User: What chemical problem does this site pose for a binder?

Expert: The target, a phosphate transport regulator from Gammaproteobacteria, presents a long, mostly helical surface where leucines, isoleucines and aromatic rings lie among charged and polar side chains. A binder has to cover the greasy parts while leaving the polar groups with partners or access to water.

User: The target sequence is: MAMNNILGLFAHSPLKPLQKHSEKVTECSDLLIPFFQTTFSKNWEQAEEKRLEISQCEREADSLKREIRLKLPRGLFLPIDRTDLLELVTQQDKLANYAKDIAGRMIGRQFWYS

The starting design, a 93-residue minibinder, is: EKIIKQLKKMKENEEILEEILEKLDELEESDGKDDDDKEKSLQELMDELQKFFKDVSKDQKALIKLLKKSEEEEEEEEEEEEEEEEEEEEEED

The two are predicted to dock like this:
Amino acid sequence: MAMNNILGLFAHSPLKPLQKHSEKVTECSDLLIPFFQTTFSKNWEQAEEKRLEISQCEREADSLKREIRLKLPRGLFLPIDRTDLLELVTQQDKLANYAKDIAGRMIGRQFWYS
Amino acid sequence: EKIIKQLKKMKENEEILEEILEKLDELEESDGKDDDDKEKSLQELMDELQKFFKDVSKDQKALIKLLKKSEEEEEEEEEEEEEEEEEEEEEED
């Protein structure tokens, strides 16, 4: 029953899980732009709010990556190699992790010395 | 083809990001620098990071556009397959 939902998603839009993952990673990296603006203004309350948004986006992207890795059907007809798709997901997920790490470092270390 | 090209670009972008993060680590280790010099260097690194992620955002949006194009073509194929499956079910006994 639960497997049918995931498989049904691939049957209707076999690239949709990849698209959703890419969108979430992009959302995560896009949040860094306003995060930087709040740190430039030294608005630490808004900066922490943005950091939390980035962290939530990273968790959502990680969850989508896990679903892709577990649920990608072996017999699915794809326009690119399965190995290349998995590497793409891995590389995109790193981007979200970097964004979360950068936001955490900026709030936790550097701006307290100003 | 295009996706592989995007993947190669993402790996190049990761190398650039690691260089920026190394400069940030060096700034953190150089506590003996003047406060004015540290603040100026930090601002330059933050500007580099902002530019980097603006470029990354453009690359990611291009990748999403490629994935949407492929999805549209596959949705058309799925509709044809669903029609064929309905015909087979009617013809079976």

How do they fit together, and how are mutations judged?

Expert: The binder lays two helices along the target. All structures and outcomes here are computed, with each mutation's effect inferred from a model's assessment of the interface rather than measured. Each trial is made on the running best and compared with it.

User: The first trial changes binder Glu82 to Asp. What happens?

Expert: Predicted affinity is essentially unchanged. Position 82 lies far along the second helix, and neither side chain makes a lasting contact with the target. Shortening an acid there plausibly matters little, and the starting design remains the running best.

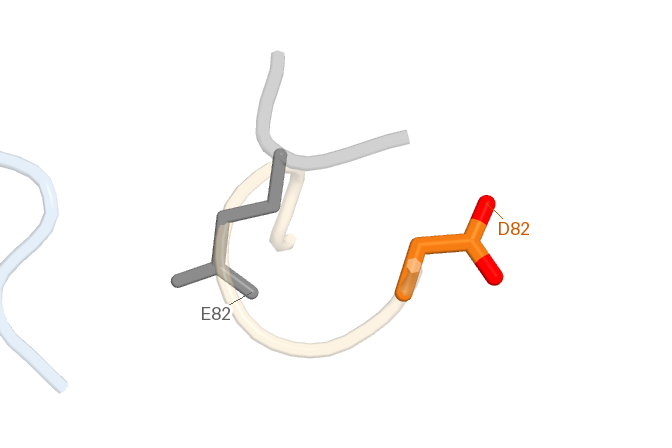
Glu82 to Asp, with no target residue near enough to draw; in the close-ups, old side chains are gray, new ones orange and target residues blue. Throughout, dashed lines are the polar contacts of just the one model drawn; only those that persist from model to model count as bonds in the text.

User: What about binder Glu71 to His?

Expert: It is predicted to bind worse. Glu71, in the second helix, forms a salt bridge with target Lys16, whereas histidine rests against target Leu15. The pose also shifts: the second helix picks up contacts, but binder Leu7 loses target Glu87 and Gln91, and binder Met10 loses Gln91 too. The cost could come from the missing charge pair, the shift or both. Glu71 stays.

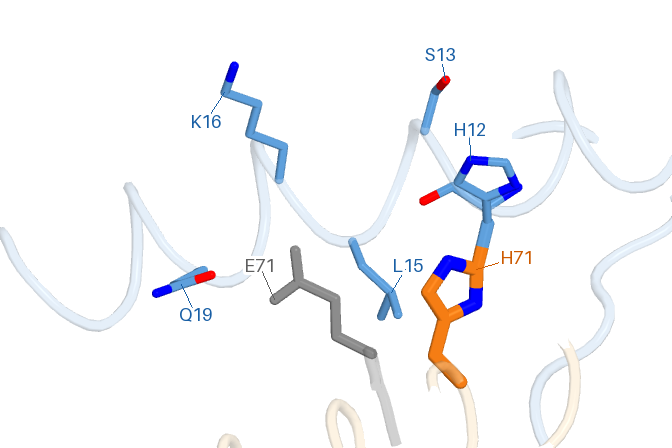
Glu71 to His, near target Leu15, Lys16 and Gln19.

User: And binder Glu28 to Asp together with Gln60 to Arg?

Expert: The pair underperforms in silico and is dropped. In the running best, Glu28 on the first helix pairs with target Arg105, while Gln60 on the second hydrogen-bonds to target Gln92 and touches Thr26 and Leu95. The variant has no reliable pose, so its contacts are unknown. Aspartate may be too short, or arginine too bulky, but the effects cannot be separated.

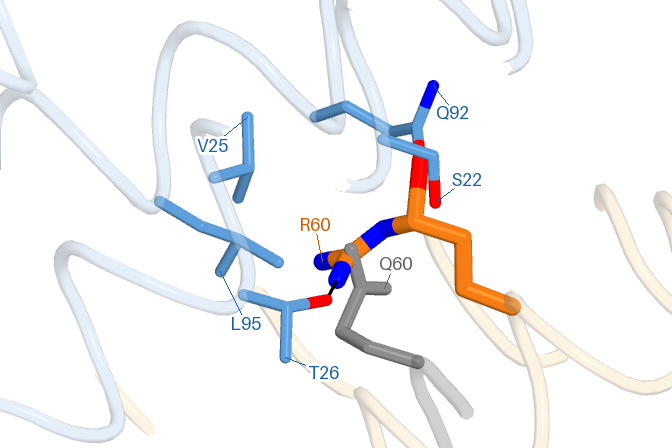
Gln60 to Arg, among target Thr26, Gln92 and Leu95.

User: How does binder Asp25 to Ala with Ser57 to Lys fare?

Expert: Predicted affinity falls, and the model cannot place the binder with confidence. Asp25 in the first helix normally makes a salt bridge with target Arg105, which alanine cannot do. Ser57 in the second hydrogen-bonds to target Asp30. Lysine might seem a natural partner for that acid, but it needs much more room than serine. Either mutation could be responsible, and neither is kept.

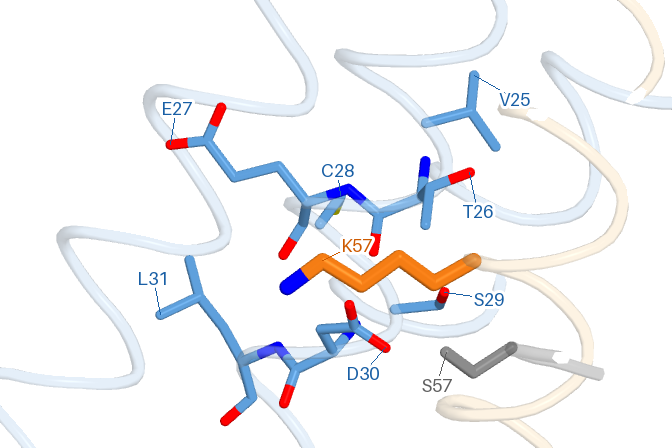
Ser57 to Lys, overlaid on the earlier pose near target Thr26, Ser29 and Asp30.

User: What does binder Ile64 to Thr do?

Expert: It is predicted to bind about as well as the running best. Ile64, in the second helix, lies against target Ser22 and Glu23. Threonine keeps a branched shape and adds a hydroxyl that hydrogen-bonds to Ser22, while binder Leu63 and Glu71 gain contacts nearby. The polar gains may roughly offset the lost packing. Ile64 is retained.

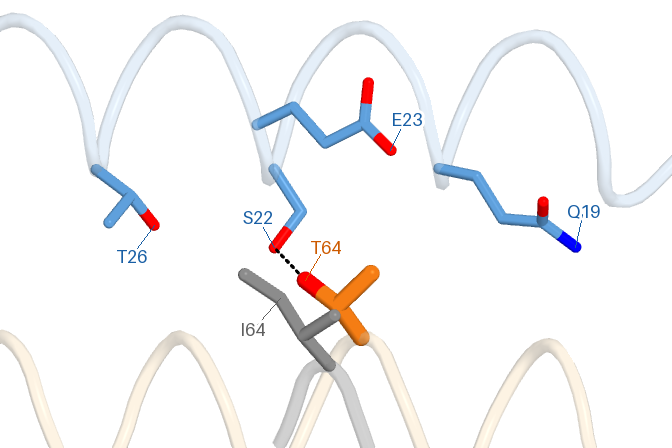
Ile64 to Thr, beside target Ser22 and Glu23.

User: Suppose binder Asp25 goes to Tyr and Leu63 to Met?

Expert: That combination is predicted to diminish binding, and it gives no dependable pose. Tyrosine removes the charge that pairs with target Arg105, and methionine replaces a second-helix leucine that sits against target Leu88. Both variants lacking Asp25 underperform, which suggests its salt bridge is useful, though each carries another mutation. The running best stands.

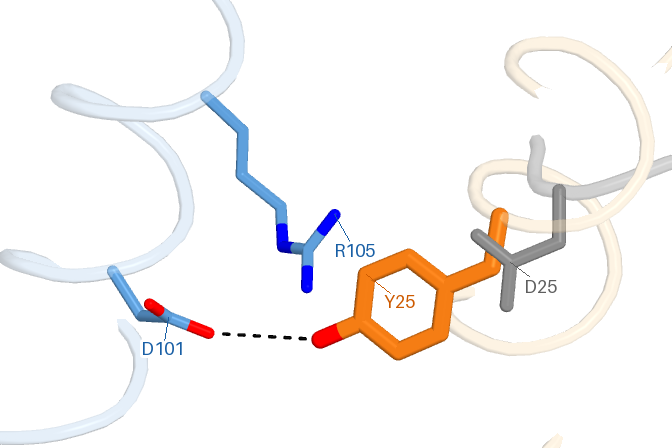
Asp25 to Tyr, near target Asp101 and Arg105.

User: How about binder Leu24 to Ser?

Expert: This variant is predicted to bind more weakly and is set aside. Leu24, in the first helix, only grazes target Arg105, yet with serine the model finds no convincing arrangement of the complex. So slight a contact does not explain the result. Leucine favors helices more than serine does and may support the binder's own fold, but that is an inference.

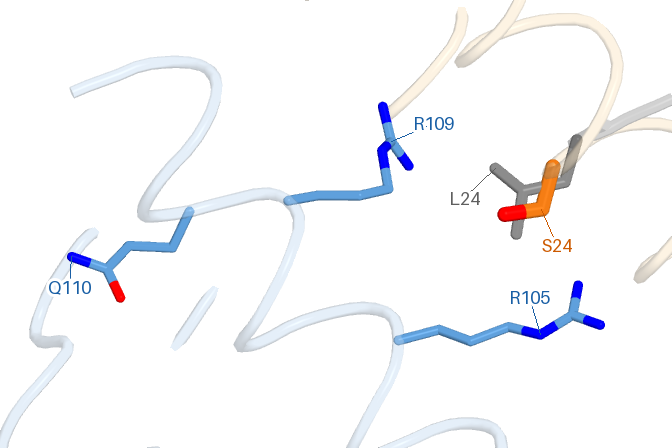
Leu24 to Ser, near target Arg105, Arg109 and Gln110.

User: And binder Gln50 to Leu?

Expert: Predicted affinity rises. Gln50, in the second helix, touches target Phe36, and leucine reaches both Phe36 and Ile33. A hydrocarbon side chain plausibly suits these nonpolar neighbors, though the gain may partly lie elsewhere. Binder Leu24 now settles against target Arg105, binder Gln60 hydrogen-bonds to target Thr26, and binder Glu71 meets target Leu15, while binder Leu7 loses target Gln91. The Leu50 design becomes the running best.

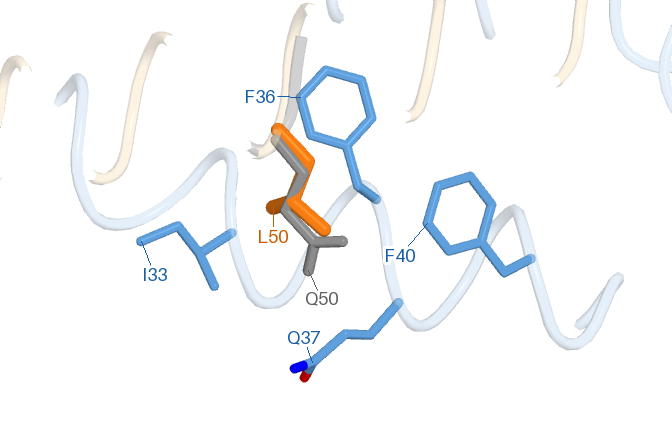
Gln50 to Leu, beside target Ile33 and Phe36.

User: What comes of binder Glu28 to Trp with Ile64 to Thr?

Expert: Together they underperform in silico. In the running best, Glu28 forms salt bridges with target Arg105 and Arg109. Tryptophan lies against target Met106 and Arg109 but cannot balance either charge, and binder Leu24 loses its contact with Arg105. Thr64 again hydrogen-bonds to target Ser22. Since Thr64 alone made little difference on the starting design, suspicion falls on losing the acid, without settling the matter. Both mutations are discarded.

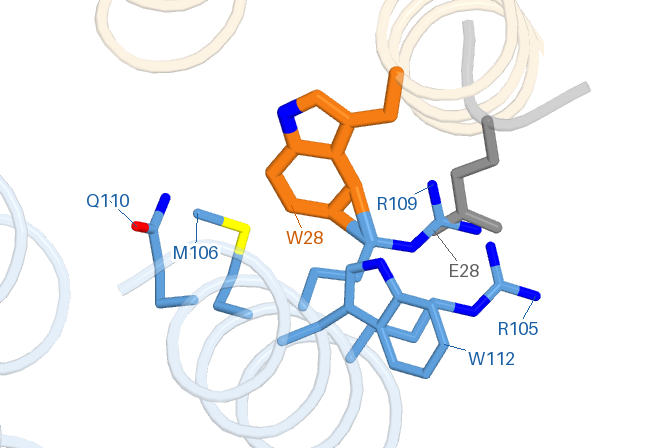
Glu28 to Trp, near target Arg105, Met106 and Arg109.

User: What about binder Leu21 to Ile and Phe53 to Ala?

Expert: Predicted affinity falls sharply, leaving no trustworthy pose. Leu21 on the first helix contacts target Tyr98 and Ile102. Phe53 on the second nestles among target Ser29, Leu32, Leu95 and Ile102, so alanine would probably leave a cavity in that largely hydrophobic pocket. Isoleucine also branches closer to the backbone than leucine and may add to the loss. Neither is carried forward.

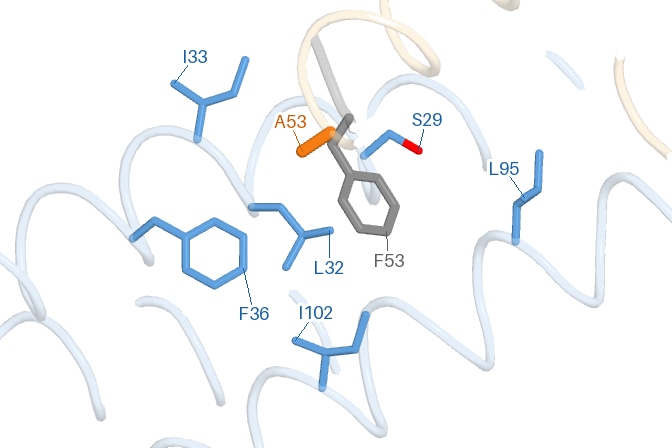
Phe53 to Ala, surrounded by target Ser29, Leu32, Leu95 and Ile102.

User: How does binder Glu14 to Gln compare?

Expert: It is predicted to bind worse. Glu14, in the first helix, makes a salt bridge with target Lys94 and a hydrogen bond to target Tyr98. Glutamine still touches the tyrosine but makes neither bond. The two side chains are nearly the same size, so the charged carboxylate appears to be what counts. Glu14 stays.

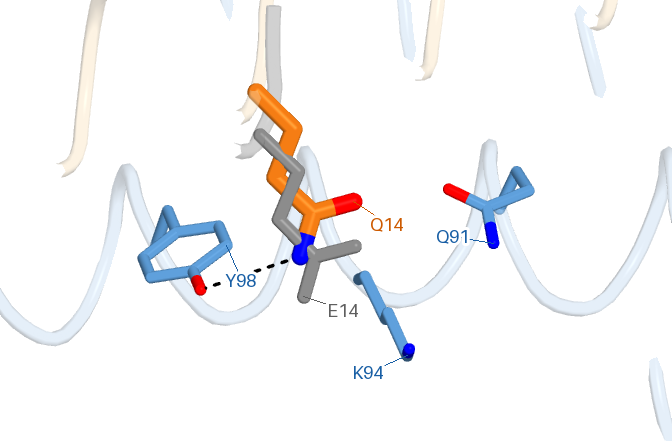
Glu14 to Gln, beside target Lys94 and Tyr98.

User: What happens with binder Ser70 to Tyr?

Expert: This mutation is predicted to boost binding. Ser70, in the second helix, scarcely reaches target Leu15. Tyrosine spans the gap to Leu15 and to Pro79 and Ile80 in a target loop, probably covering nonpolar surface that serine leaves open. Binder Gln43 also gains target Phe40, while binder Lys11 and Glu71 each lose a packing contact. Tyr70 joins Leu50 in the running best.

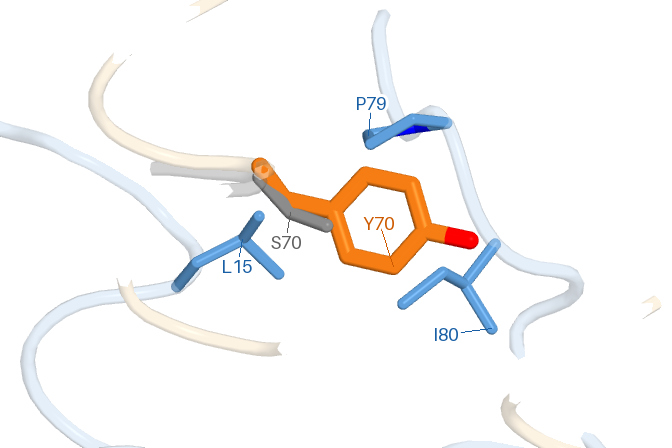
Ser70 to Tyr, with target Leu15, Pro79 and Ile80.

User: And binder Phe53 to Tyr with Ile64 to Ala?

Expert: The pair is predicted to bind far more weakly and is not kept. Tyr53 stays in the pocket by target Ser29, Leu32 and Ile102, and it hydrogen-bonds to the backbone of target Leu95 and Ala99. Ala64 gives up isoleucine's packing against target Ser22 and Glu23, only brushing Gln19 and Ser22. Binder Gln60 switches its hydrogen bond from target Thr26 to Ser22. This trial alone cannot apportion the loss.

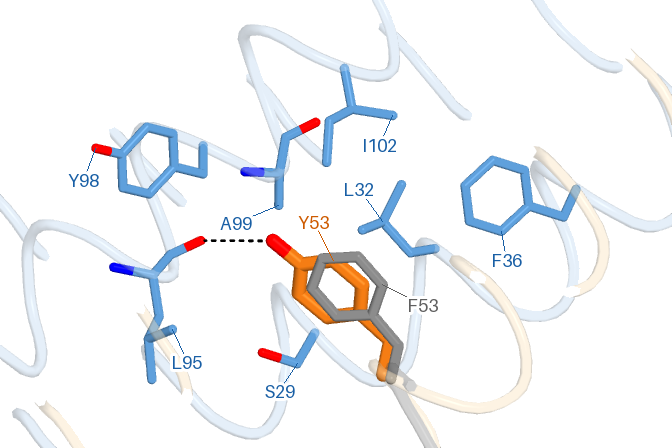
Phe53 to Tyr, made alongside Ile64 to Ala, among target Leu32, Leu95, Ala99 and Ile102.

User: What does binder Phe53 to Tyr do by itself?

Expert: Predicted affinity again falls steeply, so this mutation is enough for a large loss. The ring keeps target Ser29, Leu32 and Ile102 but loses Leu95, and the backbone hydrogen bonds are absent. Binder Gln60 again loses its bond to target Thr26. The pocket seems to suit phenylalanine closely, with the extra hydroxyl either crowding it or being costly to bury, even when it finds partners. Phe53 remains.

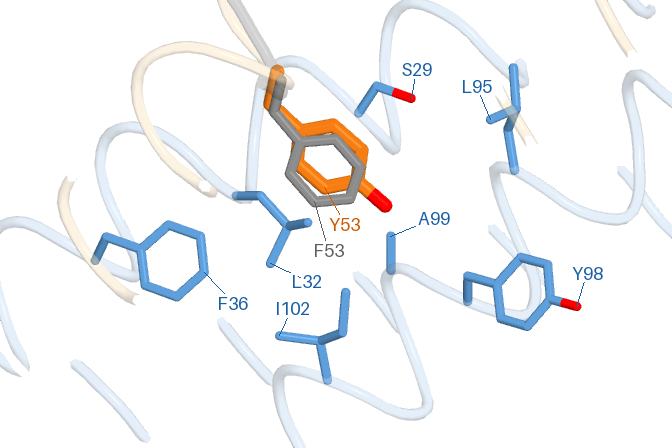
Phe53 to Tyr alone, among target Ser29, Leu32, Leu95 and Ile102.

User: How about binder Leu67 to Val with Glu71 to Ile?

Expert: This pair outperforms the running best in silico. Along the second helix, Leu67 touches target Leu18, whereas valine touches both Leu18 and Gln19. Glu71 by now only skims the target, without its original salt bridge, and isoleucine fits against target Leu15, Lys16 and Gln19. Binder Glu39 gains a salt bridge with target Lys42, though binder Tyr70 lets go of target Leu15.

Branched nonpolar side chains may fit this stretch more snugly, and unlike the earlier histidine, isoleucine replaces an acid that is contributing little. Neither mutation can take the credit alone, and both enter the running best.

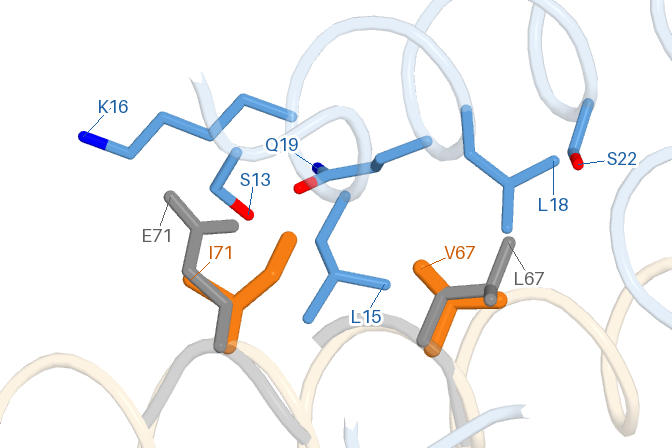
Leu67 to Val and Glu71 to Ile, facing target Leu15, Lys16, Leu18 and Gln19.

User: And binder Leu50 to Glu with Lys61 to Arg?

Expert: Predicted affinity holds roughly level. Glu50 keeps leucine's contacts with target Ile33 and Phe36, presumably through its carbon stem. Further along the second helix, Lys61 hardly meets target Asp30, whereas arginine forms a salt bridge with it and touches target Thr26. Binder Phe53 and Ser57 gain hydrogen bonds to target Ser29, while binder Gln60 loses its bond to Thr26. A gain at one position may hide a loss at the other, or both may be neutral. The running best is unchanged.

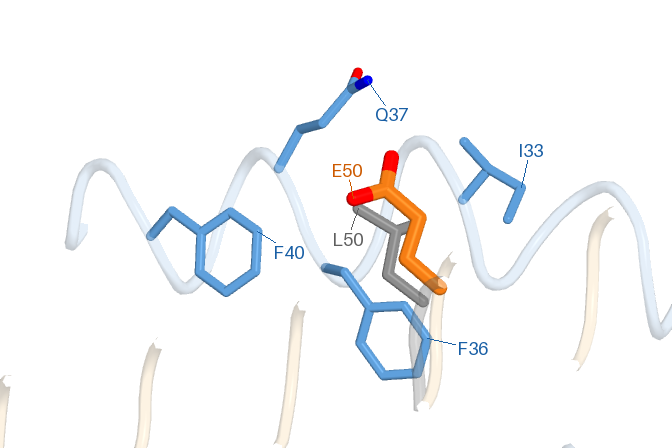
Leu50 to Glu, beside target Ile33 and Phe36.

User: Which design is best overall?

Expert: The one carrying Gln50 to Leu, Leu67 to Val, Ser70 to Tyr and Glu71 to Ile. It is predicted to bind far more tightly than the start, with a confidently modelled interface.

Its sequence is: EKIIKQLKKMKENEEILEEILEKLDELEESDGKDDDDKEKSLQELMDELLKFFKDVSKDQKALIKLVKKYIEEEEEEEEEEEEEEEEEEEEED

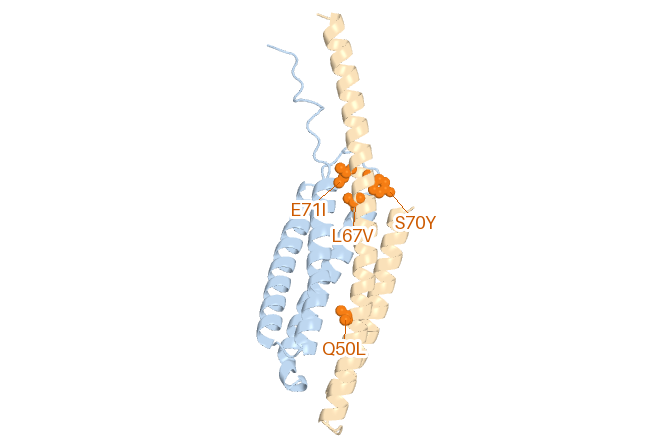
The final complex, with the target pale blue, the binder pale orange and the side chains that differ from the start as orange spheres.

User: What does this target want from a binder?

Expert: The predictions favor a hydrophobic center anchored by binder Phe53, in the pocket lined by target Leu32, Leu95 and Ile102. Binder Leu21 and Leu50 flank it, although position 50 tolerates glutamate when Arg61 is present. At one end, the predictions favor covering nonpolar surface, with binder Tyr70 against target Pro79 and Ile80, and binder Val67 and Ile71 together along target Leu15 to Gln19.

Along the first helix, they favor acids facing the target's basic residues: most clearly binder Glu14 opposite Lys94, and less certainly Asp25 and Glu28 opposite Arg105 and Arg109. Binder position 64 accepts isoleucine or threonine. The changes to avoid are tyrosine, and probably alanine, at binder position 53, serine at 24, histidine at 71, and neutralizing those acids.